# Shaping a minibinder against a bacterial peptidylprolyl isomerase

The target was a bacterial peptidylprolyl isomerase.

Target sequence: MALERWHHASDGGGLAPRWRVACILGVAVVAGCAGGDDPTADDAPAEPFTVRFETTKGPVDIEFVPEWSPLGAARVHELAEMGFWQGARIYRVNERYAQFGYSGTPALDSVWISAGLPDEPTRASNSRGTVSFARGGPGTRSAILFVNRSDNTNLDELPWNGVVGFPPVGRVVGGMEAIDDFHDGYGDEPMQWEDSIAAVGNAFLDRAYPALDSIGDVTIR

Starting binder: MTELEKIVEEIQKLLDFGLDAEEVIDVLHLFPGLHVVVYLKKENGKYYLIVRNEDGETYYKEVPER

Modelled complex:
């Protein structure tokens, strides 16, 4: 077992942190009556479609490609039609990723963040400008997307919890300069508060991270 | 196997895949809903990757400087 290569400590003994990156992750809350429908039930498009995200740094056009990820693309189409991301903050920005997807409205997040999709194989590479769902274990892609700000091709086959890869669902076709200009001064810090982001929404983010960029209107072209 | 032990095994698979410790921490932010704190600690000129749950149970290992 891999654990033989690790040291174990308990009773609060551990090494005290005094340096960089801490990832404090919250409780995954159950229960969602999934609001996610069978994607085929909504006349999900078989052809690529473009969604325009108006952002505080300018418009971003993302072409979604059902051939790469039919279930993922159908989910994006459904969420875009309902305006799910309108008002969302782009809460994690570093050199490699710009990540968004909590709506900023706890009632919406309680439905959609836990509404996982069946896993799909990786059919395109995570090169700069591609867009993929975040995910945890099996069947946990839901509403959180990240834009690859660099070539992150290690993600194409990355193993985690029995699932391999982060399959791209689309690509930026306009406004990559806005993605590159998103406020990145907080880096990964907001990730430690995902429970608060889900439970309190934009009221938390606006108080703790007031410089974050946000998404305004979202339109399918 | 405990949930912490499962997470530590998965983190080791990421290291075996070829990620360094900072890359592991960065990628973990793409996985919502983990119940651990993962961080680097420098002590006495050595670097340690630390995985700790809310009960204070901890796994750690020495890792190379990035």
């Amino acid at each position: 077992m891999a654990l033989e290569r690790w040291h174990h400590a308990s009773d609060g003994g551990g090494l005290a942190p005094r340096w960089r990156v801490a990832c404090i992750l919250g409780v995954a809350v159950v229960a969602g009556c999934a609001g996610g429908d069978d994607p085929t039930a909504d006349d999900a498009p078989a052809e690529p479609f473009t969604v325009r995200f108006e952002t505080t740094k300018g418009p971003v056009d993302i072409e979604f490609v059902p051939e790469w990820s039919p279930l993922g693309a159908a989910r994006v189409h459904e969420l875009a039609e309902m305006g799910f991301w309108q008002g969302a903050r782009i809460y994690r920005v570093n050199e490699r990723y710009a990540q968004f997807g909590y709506s900023g409205t706890p009632a919406l997040d309680s439905v959609w963040i836990s509404a996982g999709l069946p896993d799909e194989p990786t059919r395109a590479s995570n090169s700069r400008g591609t867009v993929s769902f975040a995910r945890g274990g099996p069947g946990t892609r839901s509403a959180i997307l990240f834009v690859n700000r660099s070539d992150n091709t290690n993600l194409d086959e990355l193993p985690w919890n029995g699932v391999v890869g982060f399959p791209p669902v689309g690509r930026v076709v306009g406004g990559m300069e806005a993605i590159d200009d998103f406020h990145d001064g907080y880096g990964d810090e907001p990730m430690q508060w995902e429970d608060s982001i889900a439970a309190v929404g934009n009221a938390f983010l606006d108080r703790a991270y007031p410089a974050l960029d946000s998404i305004g209107d979202v339109t399918i072209r | 196997m405990t949930e912490l032990e499962k997470i530590v095994e998965e983190i080791q698979k990421l290291l075996d895949f070829g990620l360094d410790a900072e890359e592991v921490i960065d990628v973990l932010h793409l996985f919502p809903g983990l119940h651990v704190v993962v961080y680097l600690k420098k002590e006495n000129g050595k670097y340690y990757l630390i995985v700790r749950n809310e009960d204070g149970e901890t796994y750690y290992k020495e890792v190379p400087e990035r």

All structures and binding changes here were computed, not measured.

## The binder loop beside target W160

The first step was L34D, at a binder loop leucine that rested against target W160. The variant was predicted to bind worse and was dropped. It could not be placed reliably on the target, but a carboxylate was probably a poor substitute for a nonpolar side chain beside the indole ring.

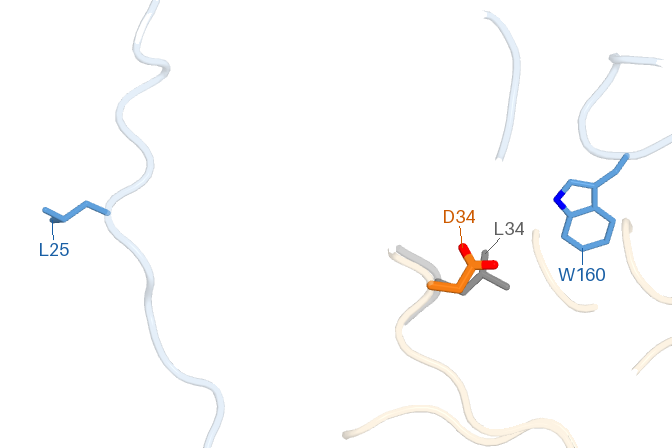
Binder swap L34D near target L25 and W160, with the old side chain in gray, the new one in orange and target residues in blue. Throughout, dashed lines are the polar contacts of just the one model drawn; a bond that most other predictions lack is treated as absent in the text.

The binder was next altered by F31M, where the phenylalanine touched target R135, G136, W160 and F166. Its predicted grip tightened, and this became the working design. Methionine kept all four partners, so the contacts alone did not explain the gain. Its flexible chain may have settled among them more comfortably than a rigid ring.

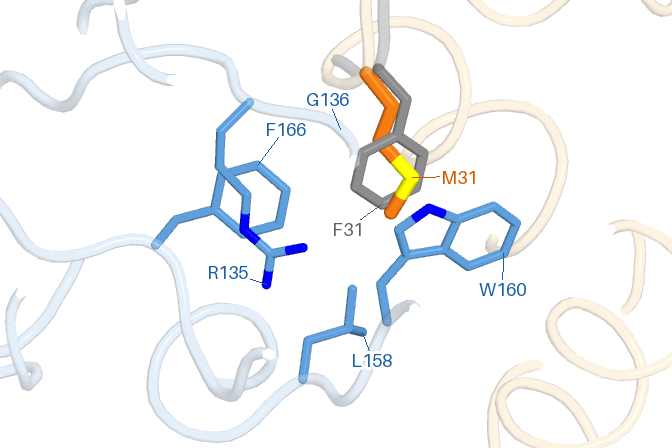
Binder swap F31M among target R135, G136, W160 and F166.

M31L then exchanged that methionine, with its same four partners, for leucine. Predicted binding dropped, and M31 stayed. Leucine reached target G136, W160 and F166 but missed R135, while binder P32 lost target A134. Since all three residues tried here were hydrophobic, reach and shape probably made the difference.

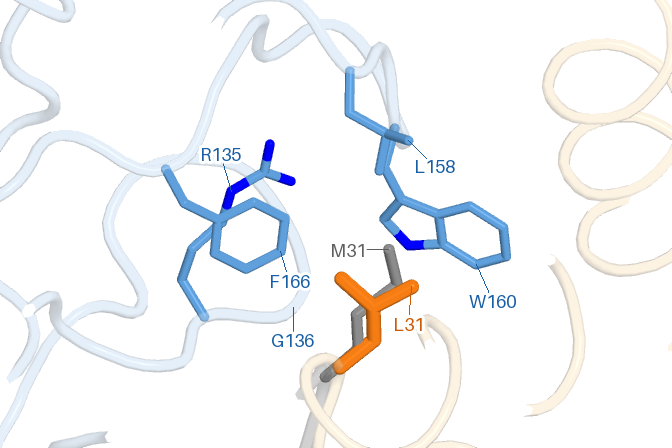
Binder swap M31L among target R135, G136, W160 and F166.

## Along the target's N-terminal segment

I25V/R52K changed a binder isoleucine lying against target I24 and an arginine forming a salt bridge with target D11. With this pair, predicted affinity held steady, and the working design was unchanged. V25 had no consistent partner and K52 only grazed target A16, suggesting that neither original contact contributed much.

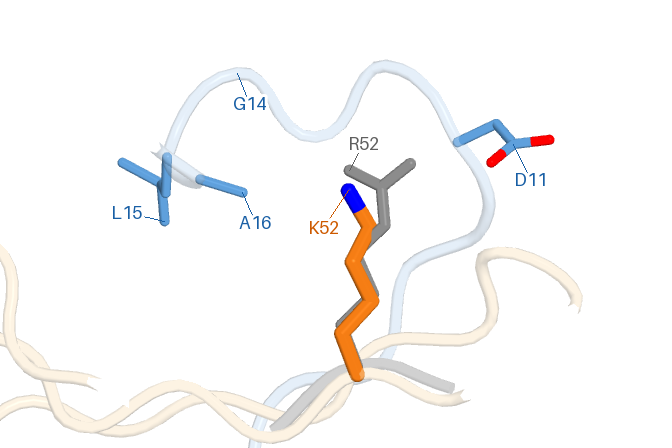
Binder swap R52K near target D11, G14, L15 and A16.

V8A/L15F altered the binder's first helix, where V8 touched target L3 and W6, and binder L15 just reached W6. Owing to these swaps, the modelled complex strengthened, and both were carried forward. A8 kept both partners and F15 rested against target W6, although binder D16 lost its salt bridge to target R5. Aromatic packing on the tryptophan was a plausible benefit, but neither swap was tested alone.

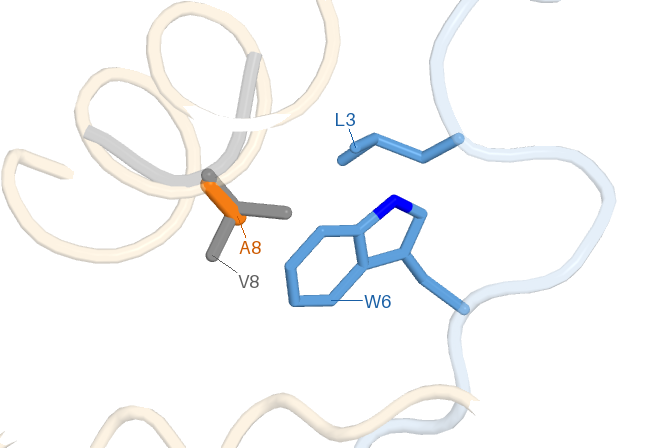
Binder swap V8A beside target L3 and W6.

Next came Q12F/Y60S. Binder Q12 had touched target A2 and hydrogen-bonded to W6, while binder Y60 lay against target H7 and L15 and shared a backbone hydrogen bond with H7. The variant was predicted to bind far worse and was discarded. Neither new residue held a contact, the binder shifted, and its E5 and A8 came away from target L3. Losing two supports along the same target segment may have unseated it.

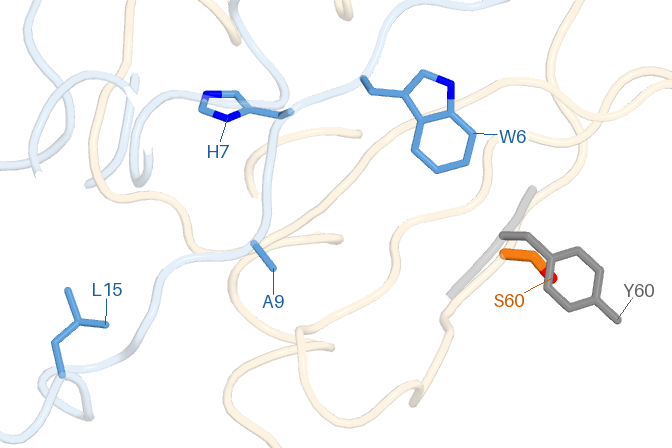
Binder swap Y60S near target W6, H7, A9 and L15.

## The target's arginine patch and the binder's strands

D26L/E43Y replaced two acidic binder residues. D26 had formed salt bridges with target R92 and R96 and a hydrogen bond with N94, whereas E43 merely brushed target L15. The predicted grip loosened greatly, and the pair was rejected. No dependable bound arrangement emerged. Leucine could not supply the aspartate's charge or side-chain hydrogen bonds, making it the likelier cause, though E43Y could not be cleared.

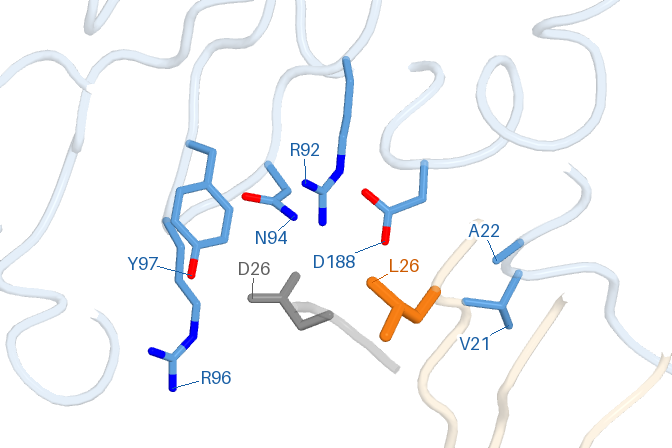
Binder swap D26L, laid onto the earlier design's pose, near target R92, N94, R96 and Y97.

V51A trimmed a valine on the binder's second strand that touched target W6. Predicted binding stayed level, and V51 was retained. Alanine made no lasting contact, but binder L49 now met the tryptophan, perhaps compensating for the loss.

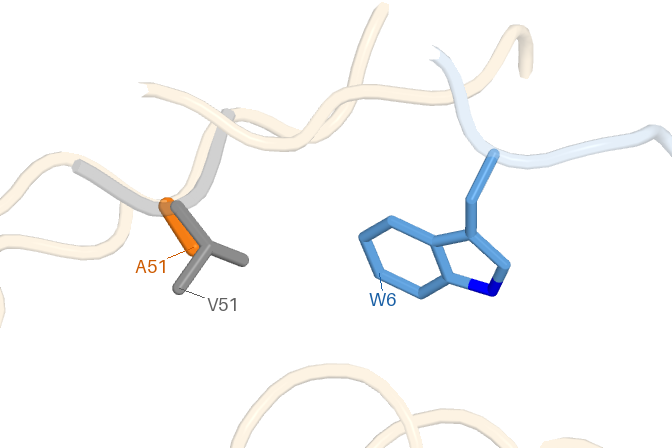
Binder swap V51A beside target W6.

## Around target N154 and L158

L19Y/I50T changed a binder loop leucine resting on target L158 and a strand isoleucine that skimmed target L15. With these swaps, predicted affinity rose, and both entered the working design. Y19 kept the L158 contact and added a hydrogen bond to the backbone of target N154, while T50 had no regular partner. Elsewhere, binder I7 reached target W160 and binder D26 hydrogen-bonded to target Y97, though binder F17 lost contacts. Tyrosine's combination of ring and hydroxyl plausibly suited this partly polar surface, but its share of the gain was not isolated.

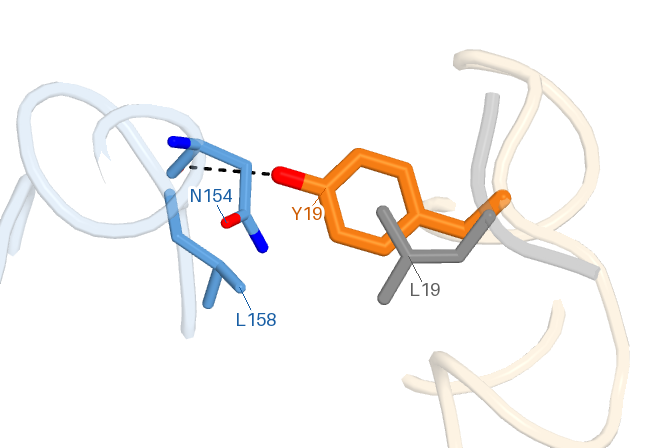
Binder swap L19Y beside target N154 and L158.

Y19T/Y60E replaced both that tyrosine, which engaged target N154 and L158, and the one lying along target H7. As a result, the modelled complex weakened sharply, and both tyrosines stayed. T19 lost the hydrogen bond and scarcely reached L158, whereas E60 preserved both the packing and the backbone bond with H7. The contacts pointed toward threonine being too short, although a cost from losing the Y60 ring remained possible.

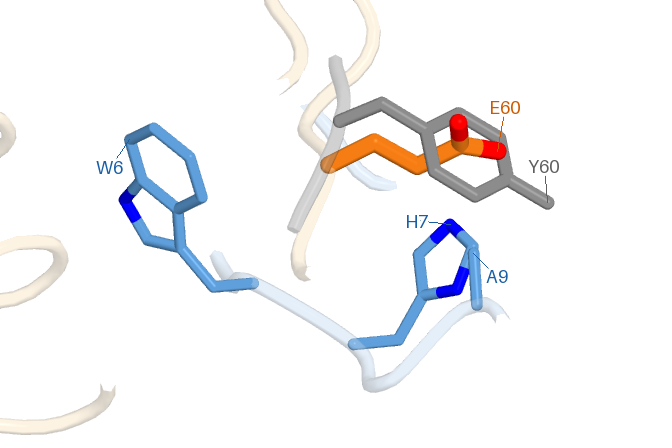
Binder swap Y60E near target W6, H7 and A9.

## The binder's second helix and the loop after it

In L28W/P32D, the binder's original leucine had touched target W160, and its proline had nestled against target A134, R135 and I144. This variant was set aside, with far worse predicted binding. Its position was too uncertain to read contacts from. Crowding by the tryptophan or a charge near the nonpolar A134 and I144 could each have been responsible.

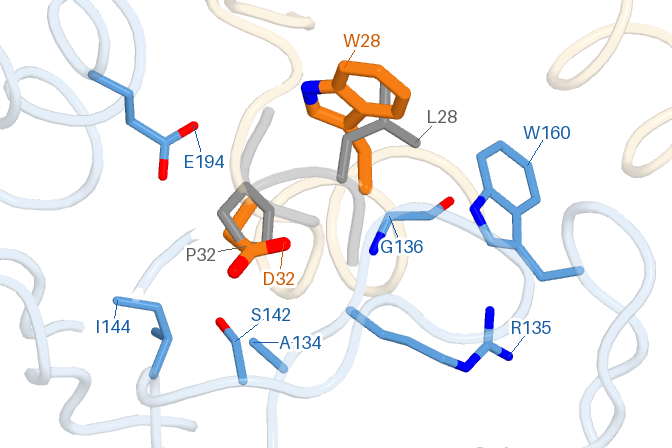
Binder swaps L28W/P32D near target A134, R135, I144 and W160.

The binder was then altered by P32L/K61V, replacing the same proline and a lysine that lay against target W6. Its predicted grip became much looser, and neither swap was kept. L32 retained the proline's partners and added a backbone hydrogen bond with target R135, but the binder shifted, and both V61 and A8 lost target W6. Either the proline's rigidity or the lysine's long aliphatic stem may have helped hold the arrangement.

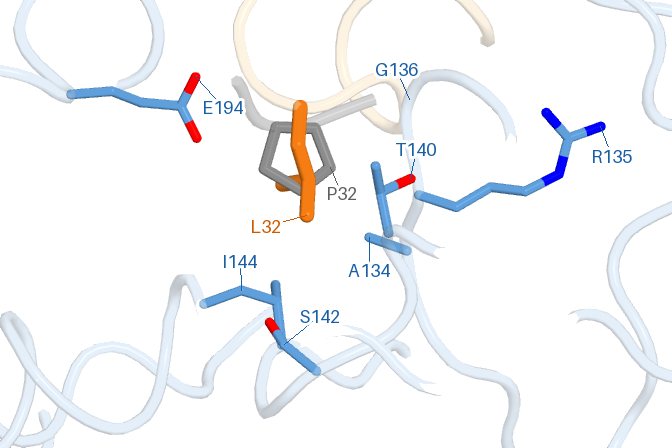
Binder swap P32L near target A134, R135 and I144.

E5D/D26E shortened a binder glutamate touching target L3 and lengthened the aspartate held by target R92, N94, R96 and Y97. Predicted binding fell, so the working design stood. D5 still touched L3. E26 kept hydrogen bonds to R92 and N94 but lost both salt bridges and its hold on Y97. With charge unchanged, the likely problem was an extra methylene misplacing the carboxylate, though E5D may have contributed.

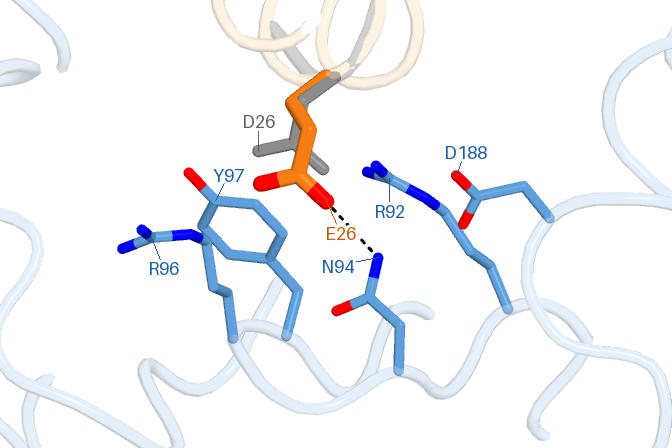
Binder swap D26E among target R92, N94, R96, Y97 and D188.

H29A/P32Y changed a binder histidine touching target R92, D188 and M191, together with the proline beside target A134, R135 and I144. With the binder carrying both, predicted affinity fell steeply, and they were dropped. A29 lost D188, while Y32 added contact with target I113 and hydrogen bonds to the T140 backbone and S142. Binder M31, however, lost target R135 and G136, so the bulky ring may have gained its contacts at its neighbour's expense. The histidine's loss could also have mattered.

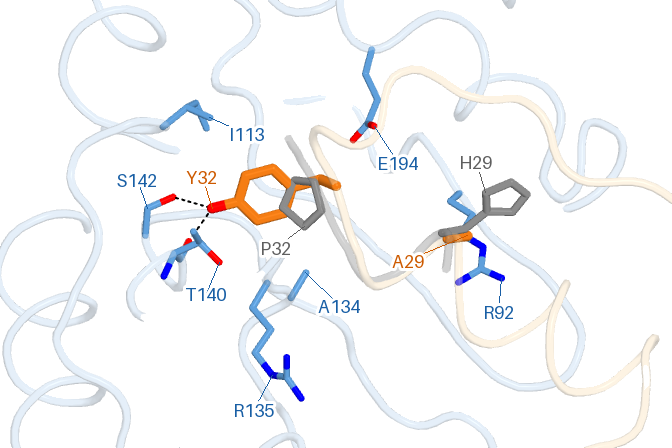
Binder swaps H29A/P32Y near target R92, I113, R135, T140 and S142.

H35R/D55Q replaced a binder histidine hydrogen-bonded to target D195 and an aspartate that grazed target D11. Owing to the pair, the modelled complex weakened, and neither was adopted. R35 formed a salt bridge with D195, and Q55 remained marginal at D11. These contacts did not explain the decline.

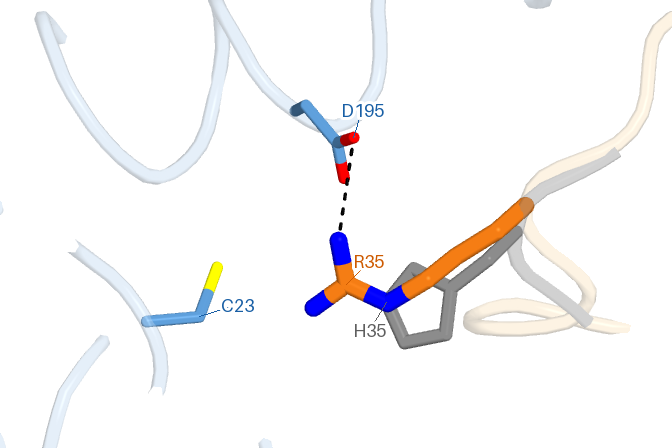
Binder swap H35R near target C23 and D195.

## The interface as a whole

The best design carried V8A/L15F/L19Y/F31M/I50T. It had a confidently modelled interface and was predicted to bind far better than the starting binder.

Final binder: MTELEKIAEEIQKLFDFGYDAEEVIDVLHLMPGLHVVVYLKKENGKYYLTVRNEDGETYYKEVPER

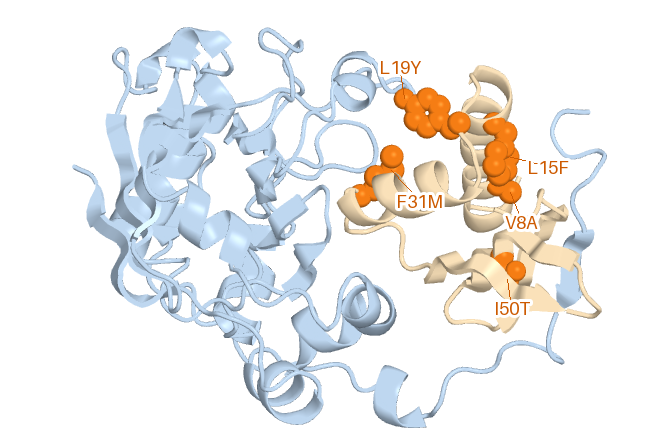
The final complex, with the target in pale blue, the binder in pale orange and side chains that differ from the start as orange spheres.

The predictions favored a binder anchored by its second helix and the following loop. That meant a short acidic side chain at binder position 26 facing target R92 and R96, and a flexible hydrophobic one at 31, where methionine outdid phenylalanine and leucine. Binder L30 sat among target Y97, F146, L155 and F166 but was never varied. Proline appeared preferable at 32, although every replacement came with a second swap.

Beyond that core, the predictions favored binder A8 with an aromatic F15 against target W6, and binder Y19, introduced with T50, reaching target N154 and L158. They also supported keeping binder Q12, Y60 and K61 along the target's N-terminal segment, again on the evidence of paired swaps. Binder positions 25, 51 and 52 tolerated conservative changes. The changes to avoid were aspartate at binder position 34, loss of charge or extra length at 26, and swaps that added local contacts while disturbing established ones.